Engineer: The binder covers a mostly helical face of small ribosomal subunit protein bS20 from Acidobacteriota, where nonpolar patches lie among lysines and arginines.

The target sequence: MANHKSAAKKAAHDVEARLRNRANRSTMKSAIKRFLVAVATGNKAEATTLLPKTLGVVDKACRKGVLHKNAANRYKSRLTLKVNGLA

The starting minibinder, 70 residues long: MRQEIFNMLEPIIKGYIANGYTPEELREDAAFKDTINMWLDVLMPYAPAEYHEEYKAIAAEVVEEVLNAQ

Here is the predicted structure of the unmutated complex.
């Protein structure tokens, strides 16, 4: 009986953690998607406009614990290079 | 899962095609591969570890599916 309550409490906690991560992931995915589509189409003006917002989303994910600091820094560098690679 | 991956990758891949890349060029293009890998890096921390290989396999399938349809 106690094991059932402990399992249920753990399951509820895991669901809550997944929901929070899902929301942060969705926000980051939307921003990254818009930016990467602009890069793919060769639209440097749009990609340059979107870059500061996209970098801010990565920083926010880092603050919320979704990304490690080192990963966030590498990600921001890769994003900036993609814009610089456009004509 | 597959639909979500498809919805994220398809517009990016089609963007490259609209910009004049061929599917053959994209399969070997370092910048395109980096874009796909960066997208995967965003997803993997949110997914349970037992699904990571499945996500990578699905992403590879989706890329080939979209490229082959071009």
């Amino acid at each position: 009986m106690a094991n059932h309550k402990s399992a249920a409490k753990k399951a509820a906690h895991d669901v809550e953690a997944r929901l929070r991560n899902r929301a942060n992931r969705s926000t980051m995915k939307s921003a990254i998607k818009r930016f990467l589509v602009a890069v793919a189409t060769g639209n440097k003006a749009e990609a340059t406009t979107l870059l500061p917002k996209t970098l801010g989303v990565v920083d926010k994910a880092c603050r919320k614990g979704v990304l490690h600091k080192n990963a966030a820094n590498r990600y921001k560098s890769r994003l900036t290079l993609k814009v610089n690679g456009l004509a | 899962m597959r639909q979500e991956i498809f919805n994220m990758l398809e517009p990016i891949i089609k963007g490259y095609i609209a910009n004049g890349y061929t599917p053959e060029e994209l399969r070997e293009d370092a910048a395109f591969k980096d874009t796909i890998n960066m997208w995967l890096d965003v997803l993997m921390p949110y997914a349970p570890a037992e699904y990571h290989e499945e996500y990578k396999a699905i992403a590879a399938e989706v890329v080939e599916e979209v490229l082959n349809a071009q």

Analyst: The binder meets that face with its first and third helices. Every complex we discuss is a computed model, so both structures and binding outcomes are predictions rather than measurements.

Engineer: Is Y16W, in the binder's first helix, an upgrade?

Analyst: No, a predicted downgrade. Binder Tyr16 rests against target Ala40, and with tryptophan the model finds no reliable placement for the binder. The larger ring may be hard to accommodate.

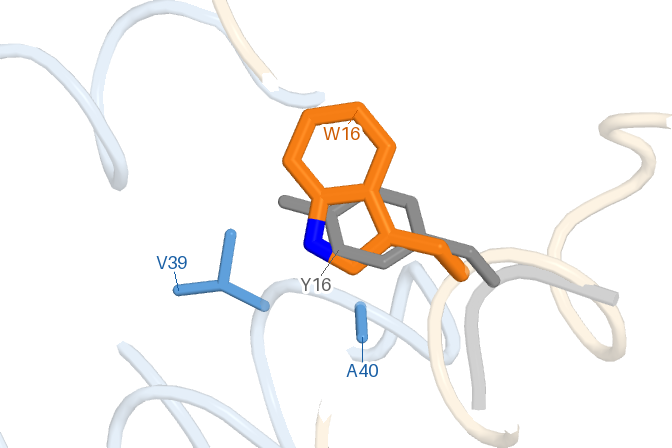
Y16W overlaid on the earlier pose, with the old side chain gray, the new one orange, and target Val39 and Ala40 blue. Each close-up shows one of several predicted models, with close polar atoms joined by dashes; a bond that most other predictions lack is treated as absent in the text.

Engineer: Would you keep D41Y, in the third helix, or drop it?

Analyst: Drop it; predicted binding suffers. Binder Asp41 forms a salt bridge with target Arg78. Tyrosine removes the charge, which may be why the modelled docking becomes uncertain.

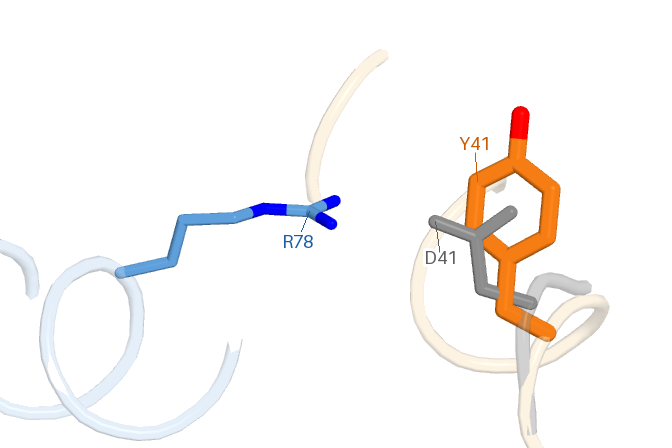
D41Y overlaid on the earlier pose, beside target Arg78.

Engineer: Is M38L, on the same helix, likely to make the binder stickier?

Analyst: Yes, it is predicted to be stickier and becomes the best design so far. Methionine lies against target Tyr75, Arg78, Leu79 and Lys82, and leucine retains all but Tyr75. Its less flexible side chain may settle into this patch at a lower cost.

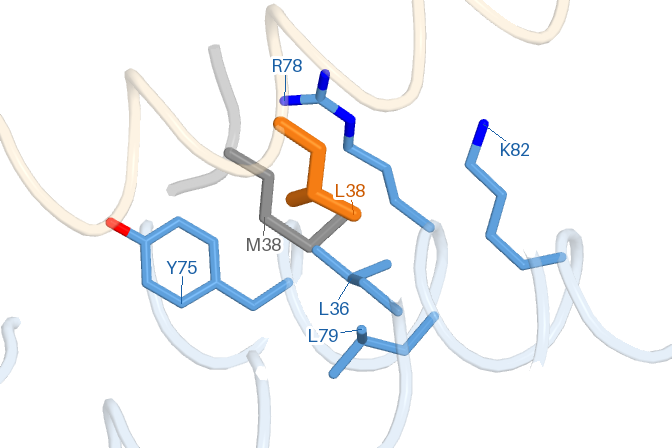
M38L among target Leu36, Tyr75, Arg78, Leu79 and Lys82.

Engineer: If that design acquires W39G next door, which way does binding move?

Analyst: Upward, the prediction says, so W39G is carried forward too. Tryptophan presses on target Leu36, which glycine hardly reaches. However, binder Leu38 now meets that leucine and gains a backbone hydrogen bond to target Tyr75, while binder Asn7 gains one to target Lys33. Removing the bulky ring may let the helices seat better.

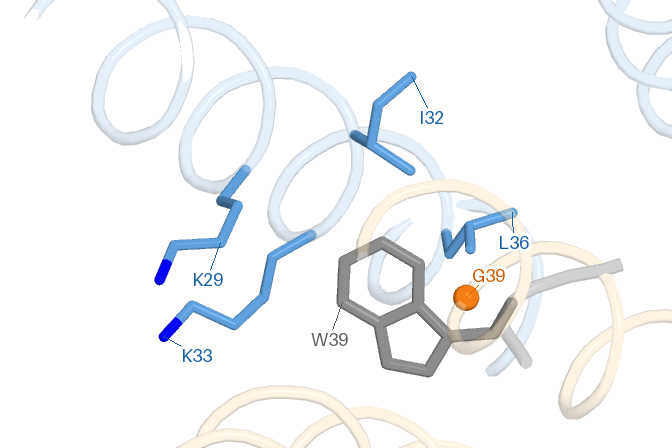
W39G near target Lys29, Ile32, Lys33 and Leu36.

Engineer: Does G15L, in the first helix, count as an upgrade?

Analyst: No, it models as a downgrade. Glycine only grazes target Ala40 and Thr41, whereas leucine leans on target Val37 and Ala40, and binder Asn19 gains a hydrogen bond to the backbone of target Thr41. These added contacts don't explain the decline.

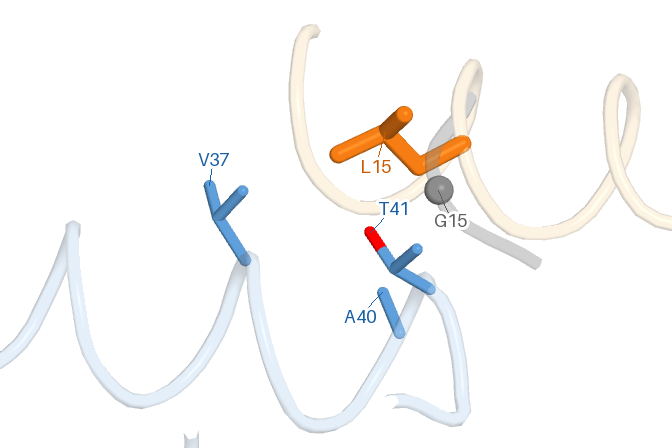
G15L beside target Val37, Ala40 and Thr41.

Engineer: Keep or drop Y46F, in the third helix?

Analyst: Either way; predicted binding hardly shifts, so tyrosine stays. Both rings sit against target Arg25, Met28 and Val66, suggesting that the hydroxyl adds little here.

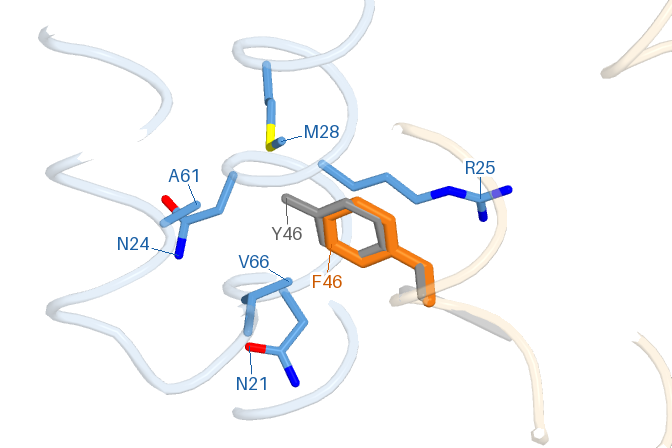
Y46F with target Asn21, Asn24, Arg25, Met28, Ala61 and Val66.

Engineer: Is Y16G likely to make the binder stickier?

Analyst: No, expected binding is about unchanged, and the mutation is left out. Glycine gives up most of the contact with target Ala40. Elsewhere, some contacts disappear while binder Asp41 and Tyr46 gain hydrogen bonds involving backbone atoms, possibly compensating.

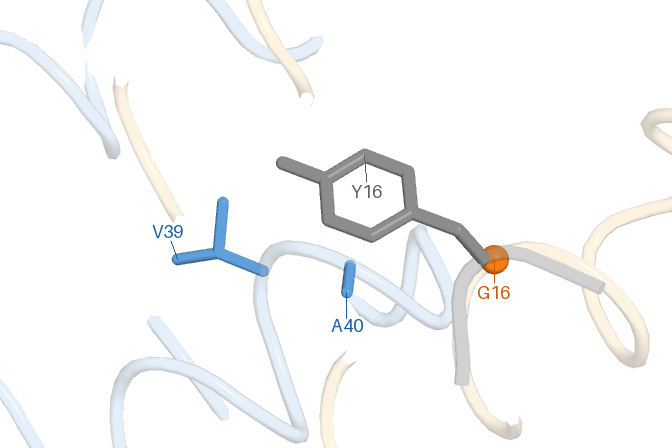
Y16G beside target Val39 and Ala40.

Engineer: Suppose the best design so far takes on L38V. Where does binding go?

Analyst: Downward, by the prediction. Binder Leu38 reaches target Leu36, Tyr75, Arg78, Leu79 and Lys82, of which valine retains only Leu36 and Arg78. Binder Val42 and Tyr46 also lose target Met28. Valine is probably too short to span the patch.

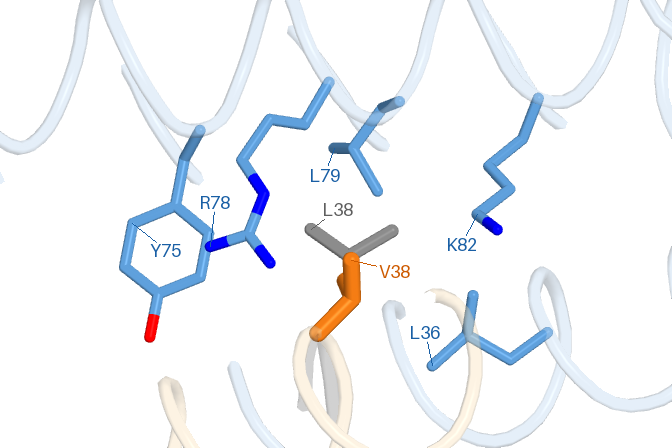
L38V among target Leu36, Tyr75, Arg78, Leu79 and Lys82.

Engineer: Is N19L, in the first helix, an upgrade?

Analyst: No, a computed downgrade. Both side chains touch target Thr41, but only asparagine hydrogen-bonds to the backbone of target Ala40. Leucine is similar in size, so the polar amide seems to be what matters.

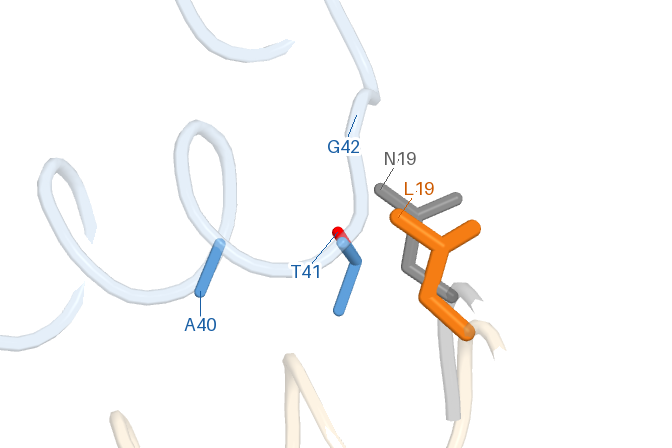
N19L beside target Ala40, Thr41 and Gly42.

Engineer: Would you keep N7D, earlier in that helix?

Analyst: Either way; modelled binding stays about level, so asparagine remains. Both residues make a backbone hydrogen bond to target Lys33, an interaction that needn't depend on the side chain.

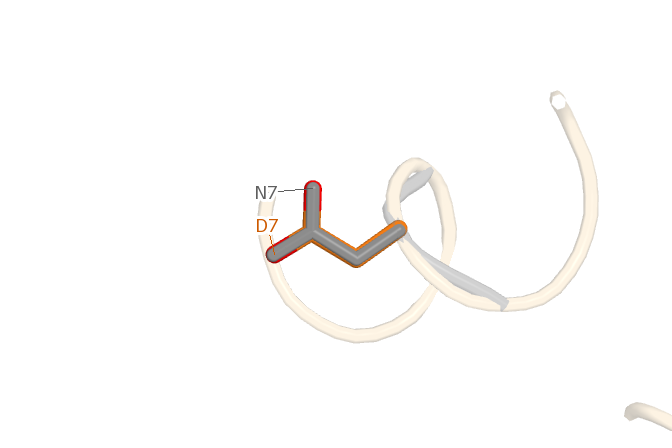
N7D, with no target residue close enough to draw.

Engineer: With M38L and W39G in place, is Y16W likely to add stickiness?

Analyst: No, the design is predicted to be less sticky. This time tryptophan rests on target Ala40 just as tyrosine does, so the contacts leave the loss unexplained.

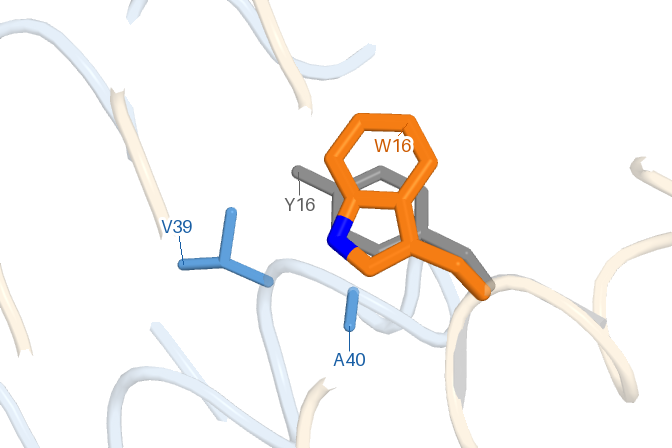
Y16W next to target Val39 and Ala40.

Engineer: And which direction would binding take with Y16L?

Analyst: Sharply downward in the prediction. Leucine still meets target Ala40, but binder Thr35 loses its contact with target Leu36. The binder may sit differently, though that hardly accounts for so large a fall.

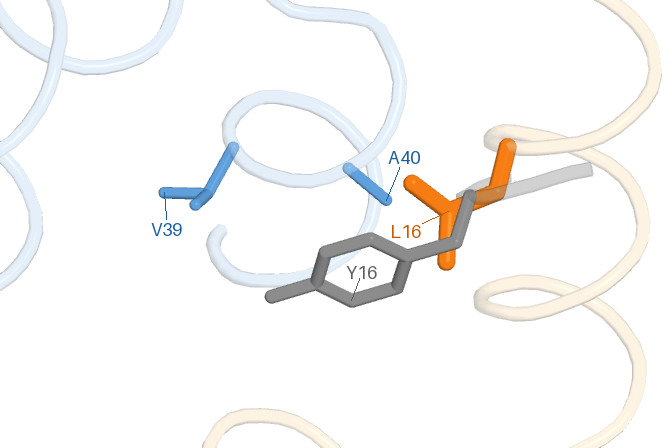
Y16L next to target Val39 and Ala40.

Engineer: Is E4M, near the start of the first helix, an upgrade?

Analyst: No, a predicted downgrade. Binder Glu4 forms a salt bridge with target Lys29, which methionine merely brushes. Losing the charge pairing is the likely cost.

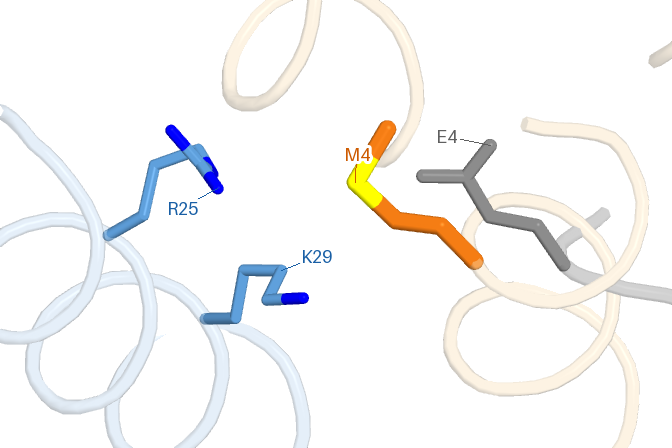
E4M near target Arg25 and Lys29.

Engineer: Would you keep or drop N37G, in the third helix?

Analyst: Either way; computed binding is much the same, and asparagine stays. Neither residue does more than skim target Arg78, so there seems little to lose.

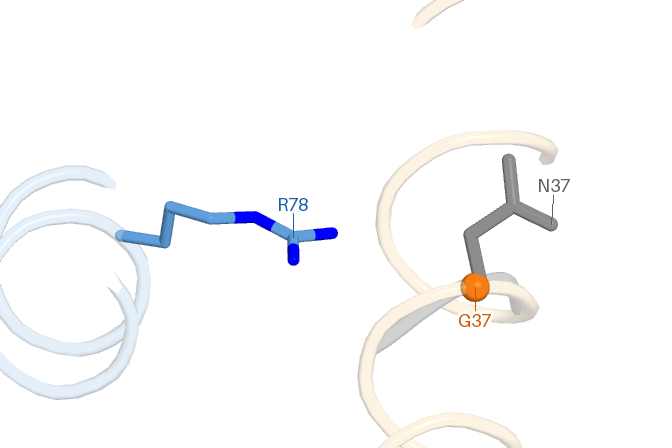
N37G near target Arg78.

Engineer: Should Y46M make the binder stickier?

Analyst: No, predicted binding is roughly unchanged, so it isn't adopted. Tyrosine covers target Arg25, Met28 and Val66, while methionine lies along target Arg25 and Lys29. The flexible chain apparently finds comparable packing.

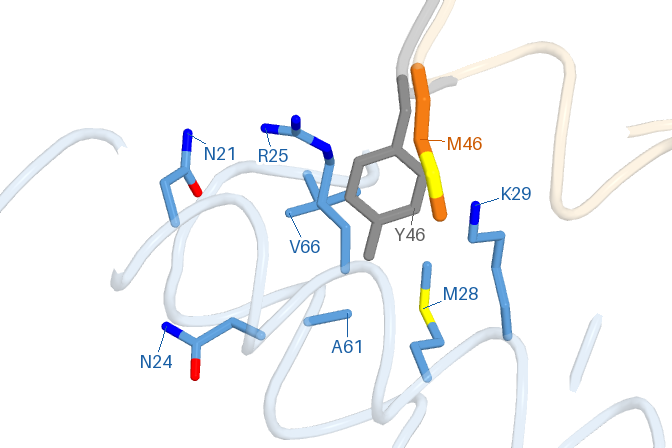
Y46M with target Asn21, Asn24, Arg25, Met28, Lys29, Ala61 and Val66.

Engineer: If the best design so far acquires P45S, in the third helix, which way does binding move?

Analyst: Upward in the model, and the mutation is carried forward. Proline sits against target Leu67, serine scarcely reaches target Val66 and Leu67, and binder Asp41 loses its packing against target Tyr75. The contacts don't explain the gain, but replacing proline may relieve strain in the helix.

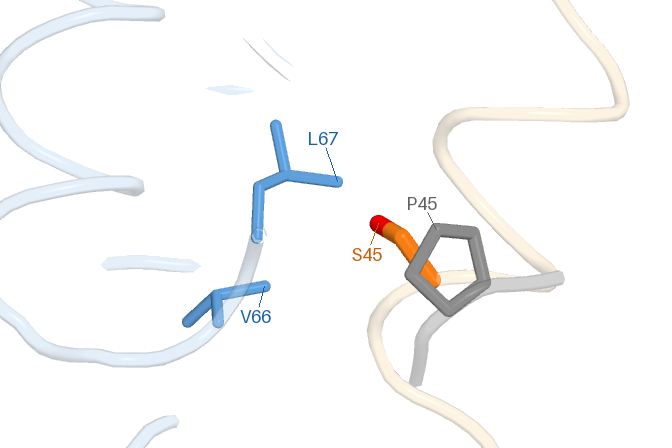
P45S beside target Val66 and Leu67.

Engineer: With that serine present, is Y16G an upgrade?

Analyst: No, a large predicted downgrade. Contact with target Ala40 fades again, and now binder Asn19 loses its hydrogen bond to that alanine, while binder Val42 loses target Met28. The same mutation is about neutral without P45S, so tolerance apparently depends on the rest of the binder.

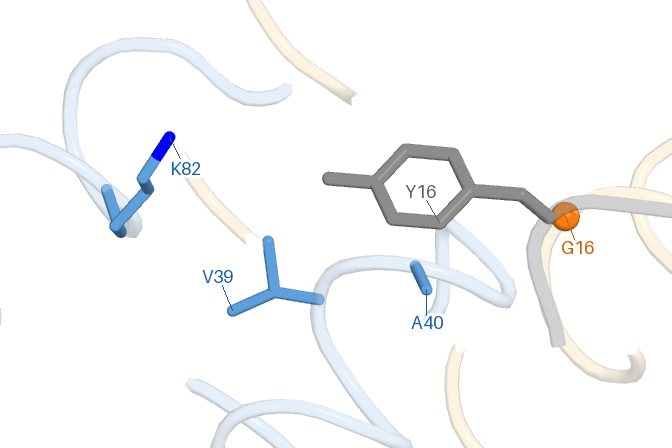
Y16G with target Val39, Ala40 and Lys82.

Engineer: Keep or drop I12E, in the first helix?

Analyst: Drop it; predicted binding suffers badly. Binder Ile12 lies against target Leu36, and with glutamate no dependable arrangement of the complex emerges. Burying a charge against a nonpolar residue is probably costly, even on a target this rich in positive charge.

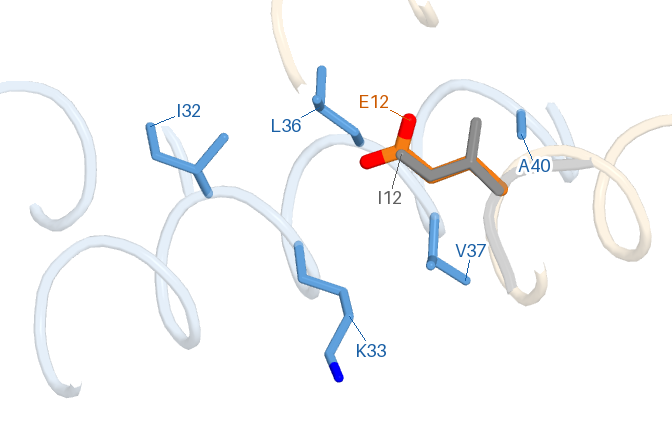
I12E overlaid on the earlier pose, with target Ile32, Lys33, Leu36, Val37 and Ala40.

Engineer: Is T35W, in the third helix, likely to make the binder stickier?

Analyst: No, it is predicted to be far less sticky. Binder Thr35 touches target Leu36 and hydrogen-bonds to target Lys82. With tryptophan the binder's placement is uncertain, plausibly because the ring overfills the space.

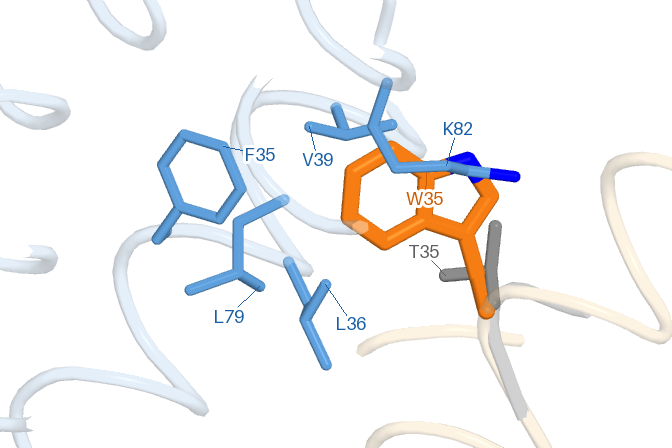
T35W overlaid on the earlier pose, with target Phe35, Leu36, Val39, Leu79 and Lys82.

Engineer: Which design comes out best overall?

Analyst: The one combining M38L, W39G and P45S. Its predicted binding is far better than the starting design's, and its interface is modelled with confidence.

Its sequence: MRQEIFNMLEPIIKGYIANGYTPEELREDAAFKDTINLGLDVLMSYAPAEYHEEYKAIAAEVVEEVLNAQ

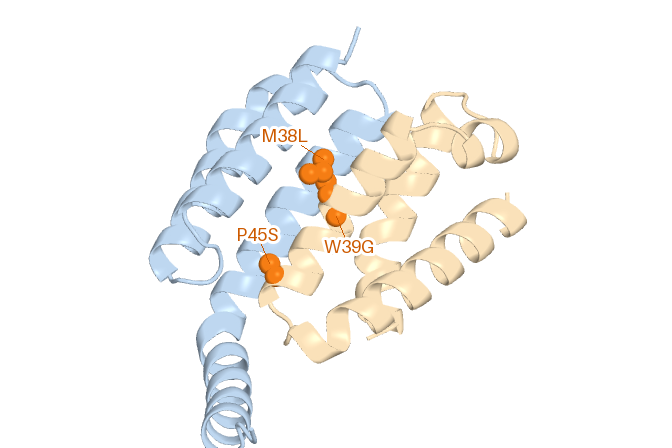
The final complex, with the target pale blue, the binder pale orange, and M38L, W39G and P45S as orange spheres.

Engineer: So what does this target want from a binder?

Analyst: The predictions favor a nonpolar center: binder Ile12 on target Leu36, binder Leu38 reaching from that leucine to target Tyr75 and Leu79, and binder Val42 against target Met28 and Ile32. Around it, they favor acidic side chains facing basic ones, with binder Glu4 at target Lys29 and binder Asp41 at target Arg78. Binder Asp34 also pairs with target Arg78 and Lys82, though it and binder Val42 go untested.

Elsewhere on the binder, they favor compact hydrogen-bonding residues at Asn19 and Thr35, tyrosine at 16, glycine over the bulkier alternatives at 15 and 39, and serine over proline at 45. Position 46 accepts tyrosine, phenylalanine or methionine. They argue against putting a negative charge at 12, crowding 35, shortening 38 to valine, or replacing the polar partners at 4, 19 and 41 with more hydrophobic side chains.